Researcher: How does a nanobody grip a mostly helical surface where hydrophobic side chains lie among charged ones? The target is a Bacteroidota protein, the sensor of an ECF-type sigma factor, or possibly one domain of it.

Target sequence: MNKICKIFIAIIVFASISGATKAQENKTDKEQQIKSQKIAFFTEKIGLTPAEAEKFWPVYNDYWAIKNNIIAERKEKMSYFAENSNKMSQAELTEYADKYIKYEGQLAELLNEYHIKFKMILPIEKVMRIYQADYEFKTYLLKKIKDSGKENE

Starting nanobody: QVQLQESGGGLVQAGGSLRLSCAASGTILRDNFPGWYRQAPGKERELVASITDDGSTNYADSVKGRFTISRDNAKNTVYLQMNSLKPEDTAVYYCAVLVFDLSAPLGTRLYWGQGTQVTVSS

Backbone model:
């Protein structure tokens, strides 16, 4: 029954491996800083105990890796459309529009799969707090940058 | 490679008890996270109970006080003791194990058994 899920997982694993490219020294430092801020924010927002954190982060990091690959593919398609739309046939435009909505379906299926996993390792209230933290993290980063600027004055 | 075999389902009168078992091969349950899901006809699969490596348990509200998850690490087996059964507990019950292989990319994988039917008659 789940042939699509098995194929989907295998494709994502290969895409993740090929993500390491040149010029990653500067990107890696910034990515590590953002990752450290995310860990601190999520740990506090969810209220993870140390035992819970040891279970949560491997599962969440796998989710995030797959999610980012889907988002990167979607972004690539949107960039291509933005650059080439005046040269695309009606058939090509239909293919791109159909594929774009399929990415939304993939993201929803992915979240549902990981919701099942999160429920096995955390109480349901803390599972909901995962989604709250993810929703709020962008706002948290912007506020931290603003507050750091004020303190330096 | 990881295989899960459920047993212990069947037909039981309301108020009765059943004990489900899930024997695992190809993984060590002590190091991983087993649980039980169920799916009634026309409904989504829902978590019933799970147990972590430190012995912490999670239960669906609908089964708290009536169901108990446990494991026997020597037998590589997880159990679900179901007491005070109600007709609304009628479902296919699935053993699930969240397996951590931190040496591999995307190594947190969920495995399912084939399911065992529990039917509670009124």
């Amino acid at each position: 029954m789940n042939k699509i899920c098995k194929i989907f997982i295998a494709i994502i694993v290969f895409a993740s491996i090929s993500g390491a490219t040149k010029a990653q020294e500067n990107k890696t430092d910034k990515e590590q800083q953002i990752k450290s801020q995310k860990i601190a924010f999520f740990t506090e927002k969810i209220g993870l105990t140390p035992a819970e954190a040891e279970k949560f982060w491997p599962v969440y990091n796998d989710y995030w890796a797959i999610k980012n690959n889907i988002i990167a593919e979607r972004k690539e398609k949107m960039s291509y459309f933005a650059e080439n739309s005046n040269k695309m046939s009606q058939a090509e435009l239909t293919e791109y529009a159909d594929k774009y909505i399929k990415y939304e379906g993939q993201l929803a299926e992915l979240l549902n799969e990981y919701h099942i996993k999160f429920k096995m390792i955390l109480p349901i209230e803390k599972v909901m707090r995962i989604y709250q933290a993810d929703y709020e993290f962008k706002t948290y980063l912007l506020k931290k940058i603003k507050d750091s600027g004020k303190e330096n004055e | 490679q990881v295989q899960l075999q459920e047993s212990g389902g069947g037909l039981v009168q309301a108020g009765g008890s059943l004990r489900l078992s899930c024997a695992a091969s190809g993984t060590i349950l002590r190091d991983n996270f087993p649980g039980w899901y169920r799916q009634a006809p026309g409904k989504e699969r829902e978590l019933v109970a799970s147990i972590t490596d430190d012995g912490s348990t999670n239960y669906a509200d609908s089964v708290k006080g009536r169901f108990t998850i446990s494991r026997d690490n020597a037998k590589n087996t997880v159990y679900l003791q179901m007491n005070s059964l109600k007709p609304e507990d009628t479902a296919v019950y699935y053993c699930a194990v969240l397996v951590f292989d931190l040496s591999a990319p995307l190594g947190t994988r969920l495995y399912w058994g084939q399911g065992t039917q529990v039917t509670v008659s009124s």

Modeller: It has to cover the greasy parts while leaving the charges either paired or in water. The structures and binding effects here are all computed, and only experiments could confirm them. Numbering runs sequentially along each chain, without an antibody scheme. Each mutant is compared with the parent, the best design so far.

Researcher: In the binder's CDR1, Pro34 just grazes the target's Met120. What does P34L do?

Modeller: Predicted binding is weaker, so the parent stays. The mutant has no reliable docked position, and such a light original contact doesn't explain why.

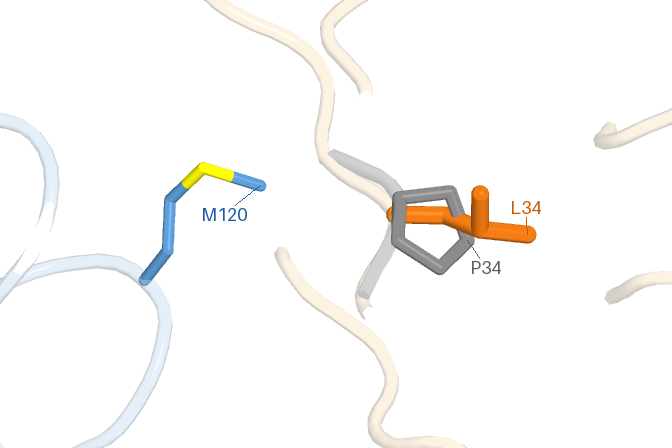
P34L beside target Met120, with the old side chain gray, the new one orange and target residues blue. Throughout, dashed lines are the polar contacts of just the one model drawn; a bond that most other predictions lack is treated as absent in the text.

Researcher: What about N58S with L106R? Binder Asn58, in CDR2, brushes target Lys119, Leu122 and Pro123, while Leu106, in CDR3, packs against Asp62 and Ile66.

Modeller: Computed binding goes down, and neither is kept. Ser58 makes no lasting contact, Arg106 retains only Ile66, and binder Ala96 comes off Met120. Either substitution could be responsible.

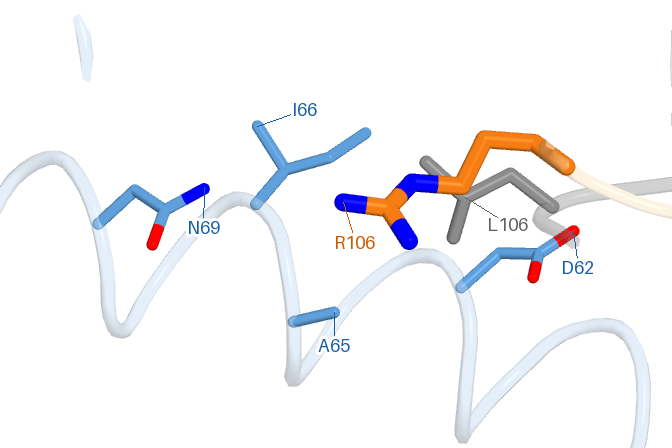
L106R near target Asp62, Ala65, Ile66 and Asn69, with the parent laid onto the mutant's pose.

Researcher: Ser50, in the binder's CDR2, rests against target Met120. How does S50Y fare?

Modeller: It is predicted to bind far more weakly and is dropped. No convincing complex emerges, probably because an aromatic ring cannot fit where serine meets the methionine.

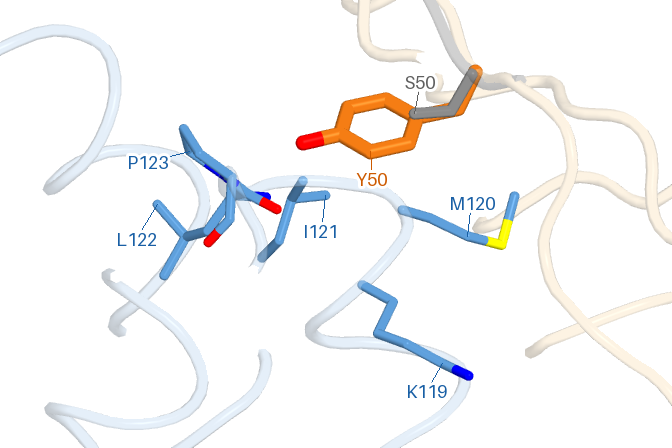
S50Y laid onto the parent's pose, beside target residues Lys119 to Pro123.

Researcher: And L102R, replacing a CDR3 leucine that lies against target Pro58?

Modeller: Predicted binding is stronger, making this the new parent. Arg102 has no persistent target contact, so contacts don't explain the gain. An exposed position may simply suit a charged side chain better.

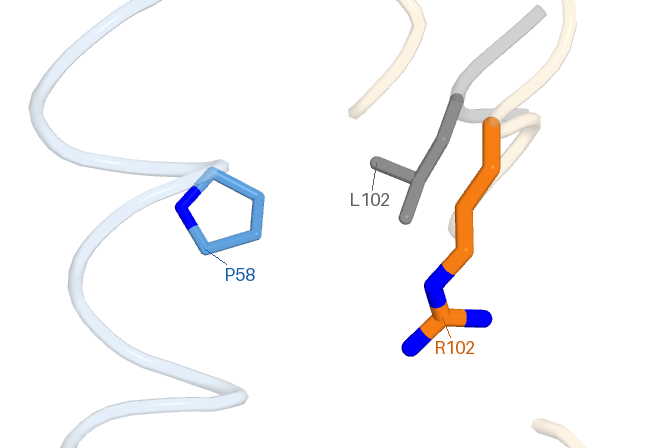
L102R near target Pro58.

Researcher: Suppose G35L comes with L106G. Binder Gly35, in CDR1, skims target Met120, and Leu106 covers Asp62 and Ile66.

Modeller: Computed binding falls sharply, and the parent stands. The mutant's placement is uncertain. Crowding at 35 and lost packing at 106 are both plausible, but the pair can't separate them.

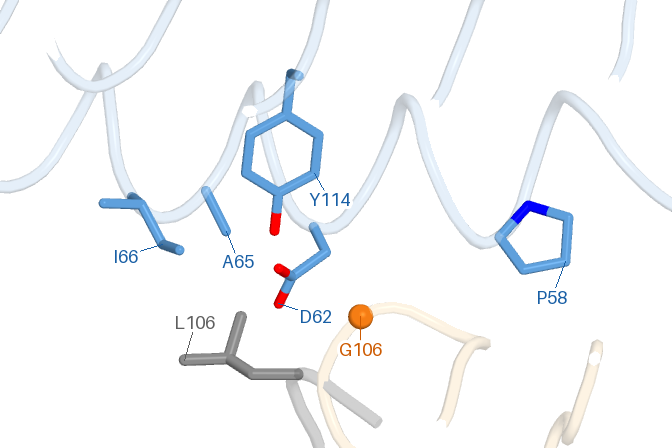
L106G near target Pro58, Asp62, Ala65, Ile66 and Tyr114.

Researcher: The binder's Asp53, in CDR2, only just reaches target Lys55. What happens with D53G?

Modeller: The mutant is predicted to bind much more weakly and is set aside. It has no dependable binding mode. A negative charge near the lysine may matter even without close contact, or glycine may loosen the loop.

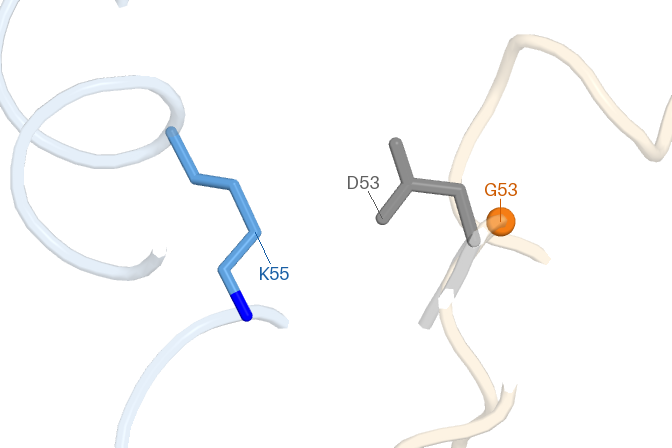
D53G near target Lys55.

Researcher: What of F33Y with L106G? In CDR1, binder Phe33 leans on target Lys55 and Ile121, and Leu106 still meets Asp62 and Ile66.

Modeller: Predicted binding is far weaker, so both are discarded. Again the docking is unclear. L106G has now appeared in two heavy losses, but never alone, so I can't assign it the blame.

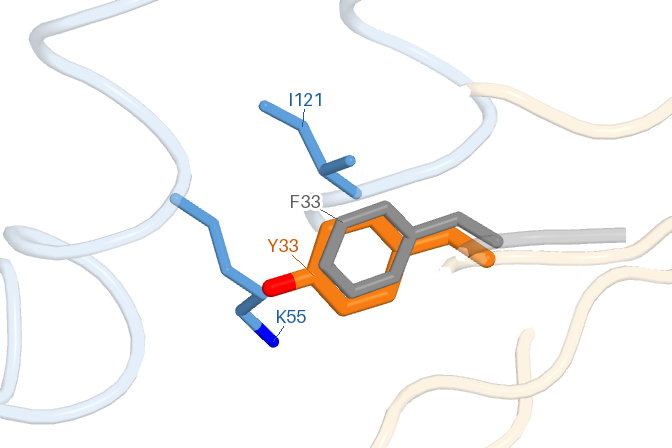
F33Y beside target Lys55 and Ile121.

Researcher: How about F33V with P105R? That replaces the ring on target Lys55 and Ile121, along with a CDR3 proline that has no regular contact.

Modeller: Computed binding goes up, and both enter the parent. Val33 keeps Lys55 and Ile121 and adds Met120, while Arg105 grazes Asp62. Binder Asp53 gains a salt bridge to Lys55, though Thr52 leaves that lysine and Arg102 brings a like charge close to it. The smaller valine may let the surfaces settle together, but neither substitution is tested alone.

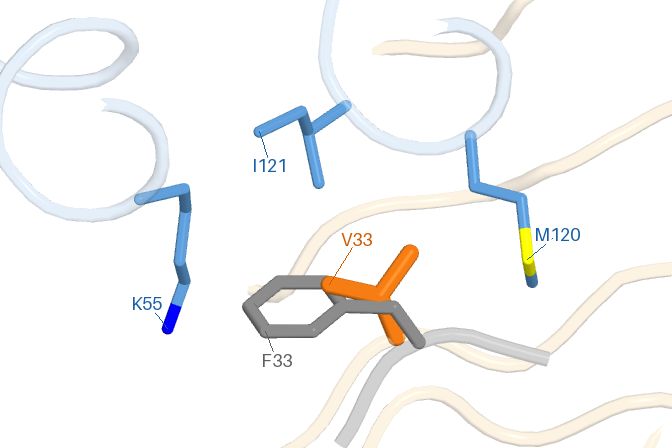
F33V beside target Lys55, Met120 and Ile121.

Researcher: Binder Ala104, in CDR3, has no steady hold on the target. Does A104R matter?

Modeller: Predicted binding is essentially unchanged, and the parent remains. Arg104 finds no partner either, presumably staying in solvent. Arg102 is no longer close to target Lys55, without evident benefit.

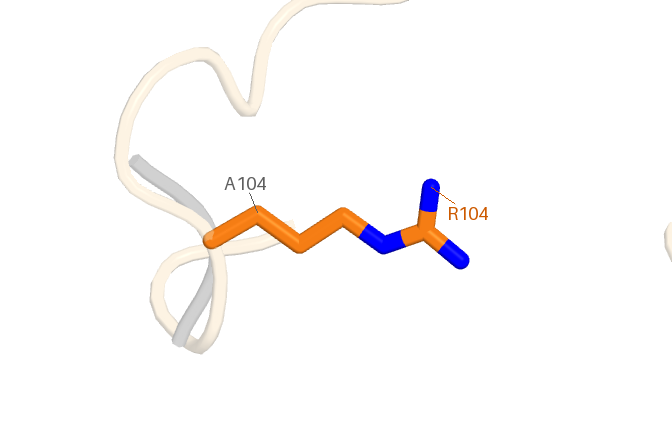
A104R, with no target residue near enough to draw.

Researcher: And L106D alone, at the leucine covering target Asp62 and Ile66?

Modeller: Computed binding drops steeply, so leucine stays. Asp106 loses Ile66 and scarcely reaches Asp62. Binder Gly107 loses its backbone hydrogen bond to Asp62, and Arg102 moves from Lys55. Trading hydrophobic packing for a carboxylate beside another carboxylate is the likely cost.

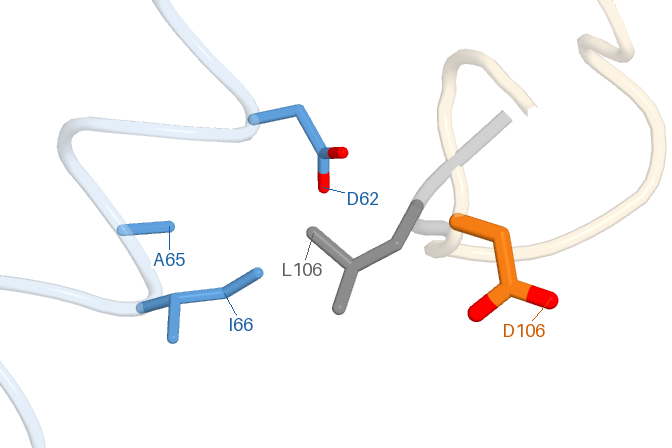
L106D near target Asp62, Ala65 and Ile66.

Researcher: What comes of P34M with G107I? Binder Pro34 lightly touches target Met120, and Gly107, in CDR3, makes that backbone bond to Asp62.

Modeller: This mutant is predicted to bind more tightly and becomes the parent. Ile107 preserves the bond and packs onto Pro58, while Met34 only brushes Met120. Binder Asp31 gains a salt bridge to Lys55, and Asn58 hydrogen-bonds to the backbone of Lys119 and Leu122, although Val33 releases Ile121. Covering Pro58 plausibly helps, but the credit belongs to the pair.

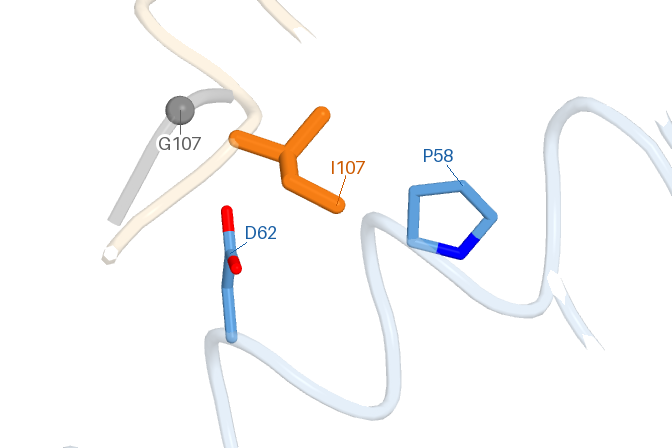
G107I beside target Pro58 and Asp62, with the parent laid onto the mutant's pose.

Researcher: Consider N32F with T108F. Binder Asn32, in CDR1, grazes target Lys55. Thr108, in CDR3, packs against Pro58 and Val59 and hydrogen-bonds to Asp62 and Lys117 through both backbone and side chain.

Modeller: Predicted binding is much weaker, and neither carries forward. Phe32 packs against Lys55, and Phe108 keeps the packing and backbone bonds, but the hydroxyl's bonds vanish. So do binder Asp31's salt bridge, Phe100's contact with Pro58 and Arg102's bond to the Glu54 backbone. The rings apparently don't repay those losses.

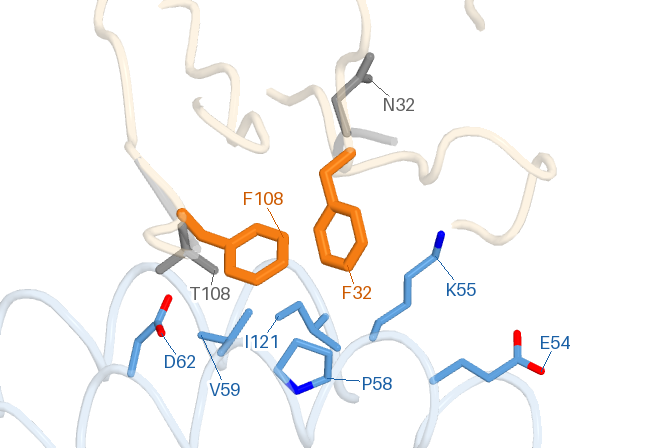
T108F and N32F near target Glu54, Lys55, Pro58, Val59, Asp62 and Ile121, with the parent laid onto the mutant's pose.

Researcher: Leu110, in the binder's CDR3, sits against target Lys117 and Met120. What does L110I do?

Modeller: Computed binding holds about level, so the parent is retained. Isoleucine meets the same residues, suggesting that either shape serves.

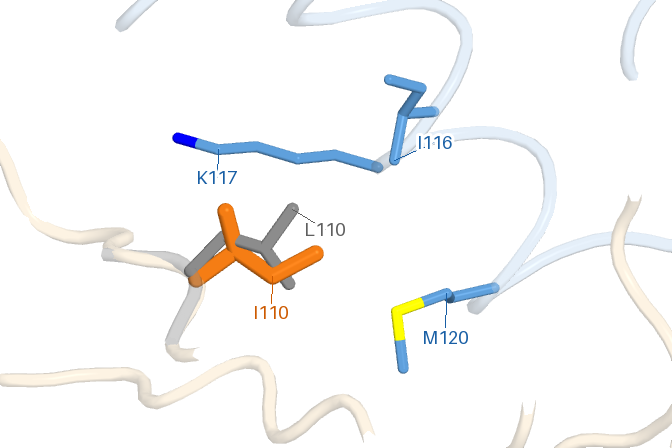
L110I beside target Ile116, Lys117 and Met120.

Researcher: And T108R with R109Y? Binder Thr108 has its packing on target Pro58 and Val59 and its bonds to Asp62 and Lys117, while neighboring Arg109 skims Lys117.

Modeller: The pair is predicted to bind far more weakly and is left behind. Arg108 keeps the packing and backbone bonds, forms a salt bridge with Asp62 and bonds to Pro58's backbone, but lacks threonine's side-chain bond to Lys117. Tyr109 makes no stable contact. Binder Leu106 leaves Asp62, and Arg102 leaves Glu54 and Lys55. The long arginine may displace the loop, though Tyr109 could contribute.

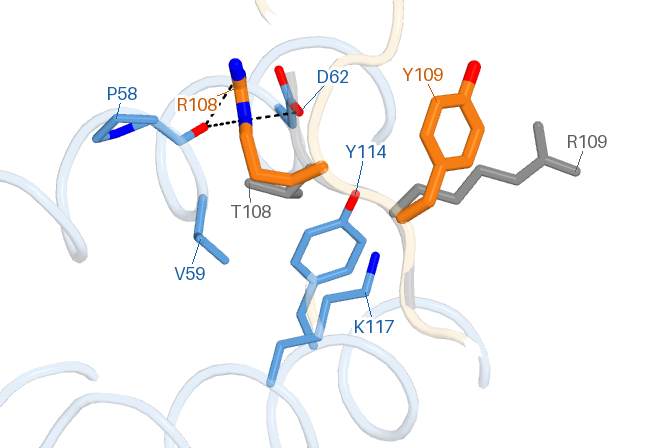
T108R and R109Y near target Pro58, Val59, Asp62, Tyr114 and Lys117.

Researcher: Binder Val33 now packs against target Lys55 and Met120. What about V33Y?

Modeller: Computed binding goes down a long way, so valine stays. Tyr33 keeps both contacts and adds Ile121, while binder Arg102 loses its bond to the Glu54 backbone. The ring may shift the fit, which would agree with the earlier gain when phenylalanine gave way to valine.

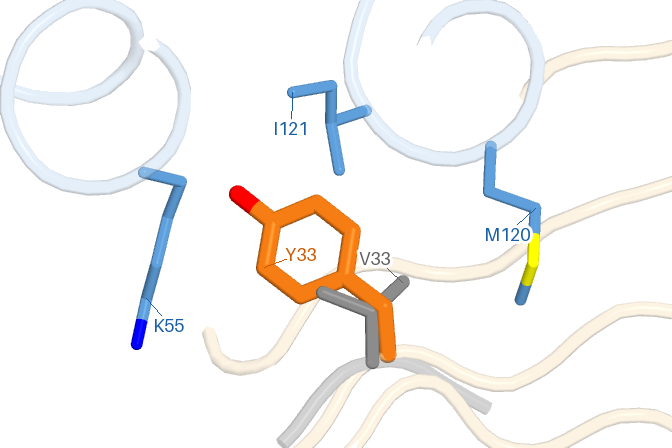
V33Y beside target Lys55, Met120 and Ile121.

Researcher: Which design comes out best overall?

Modeller: The one carrying F33V, P34M, L102R, P105R and G107I. It is predicted to bind far more tightly than the start, with a confidently modelled interface.

Final nanobody: QVQLQESGGGLVQAGGSLRLSCAASGTILRDNVMGWYRQAPGKERELVASITDDGSTNYADSVKGRFTISRDNAKNTVYLQMNSLKPEDTAVYYCAVLVFDRSARLITRLYWGQGTQVTVSS

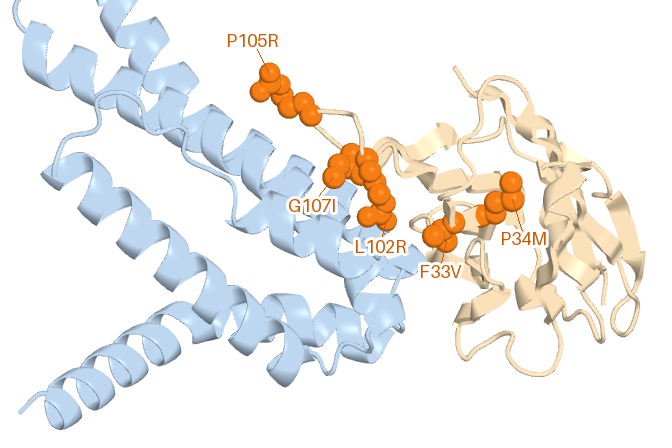
The final complex, with the target pale blue, the binder pale orange and side chains that differ from the start as orange spheres.

Researcher: So what does this target want from a binder?

Modeller: The predictions favor hydrophobic cover for the target's Ile116, Lys117, Lys119 and Met120, supplied by binder Tyr37, Leu47, Ala96, Leu98, Trp112 and leucine or isoleucine at 110. Compact residues at 33 and 50 suit the space beside Met120. Binder Phe100, Leu106 and Ile107 cover the stretch from target Pro58 to Ile66.

They also favor well-placed polar groups: binder Asp31 and Asp53 paired with target Lys55, Asn58 on the backbone of Lys119 and Leu122, Thr108 linking Asp62 and Lys117, and arginine over leucine at 102. They disfavor tyrosine at 33 or 50, glycine at 53 and aspartate at 106. Bulky replacements at 108 and other losses of Leu106 also look risky, though those appear only in pairs.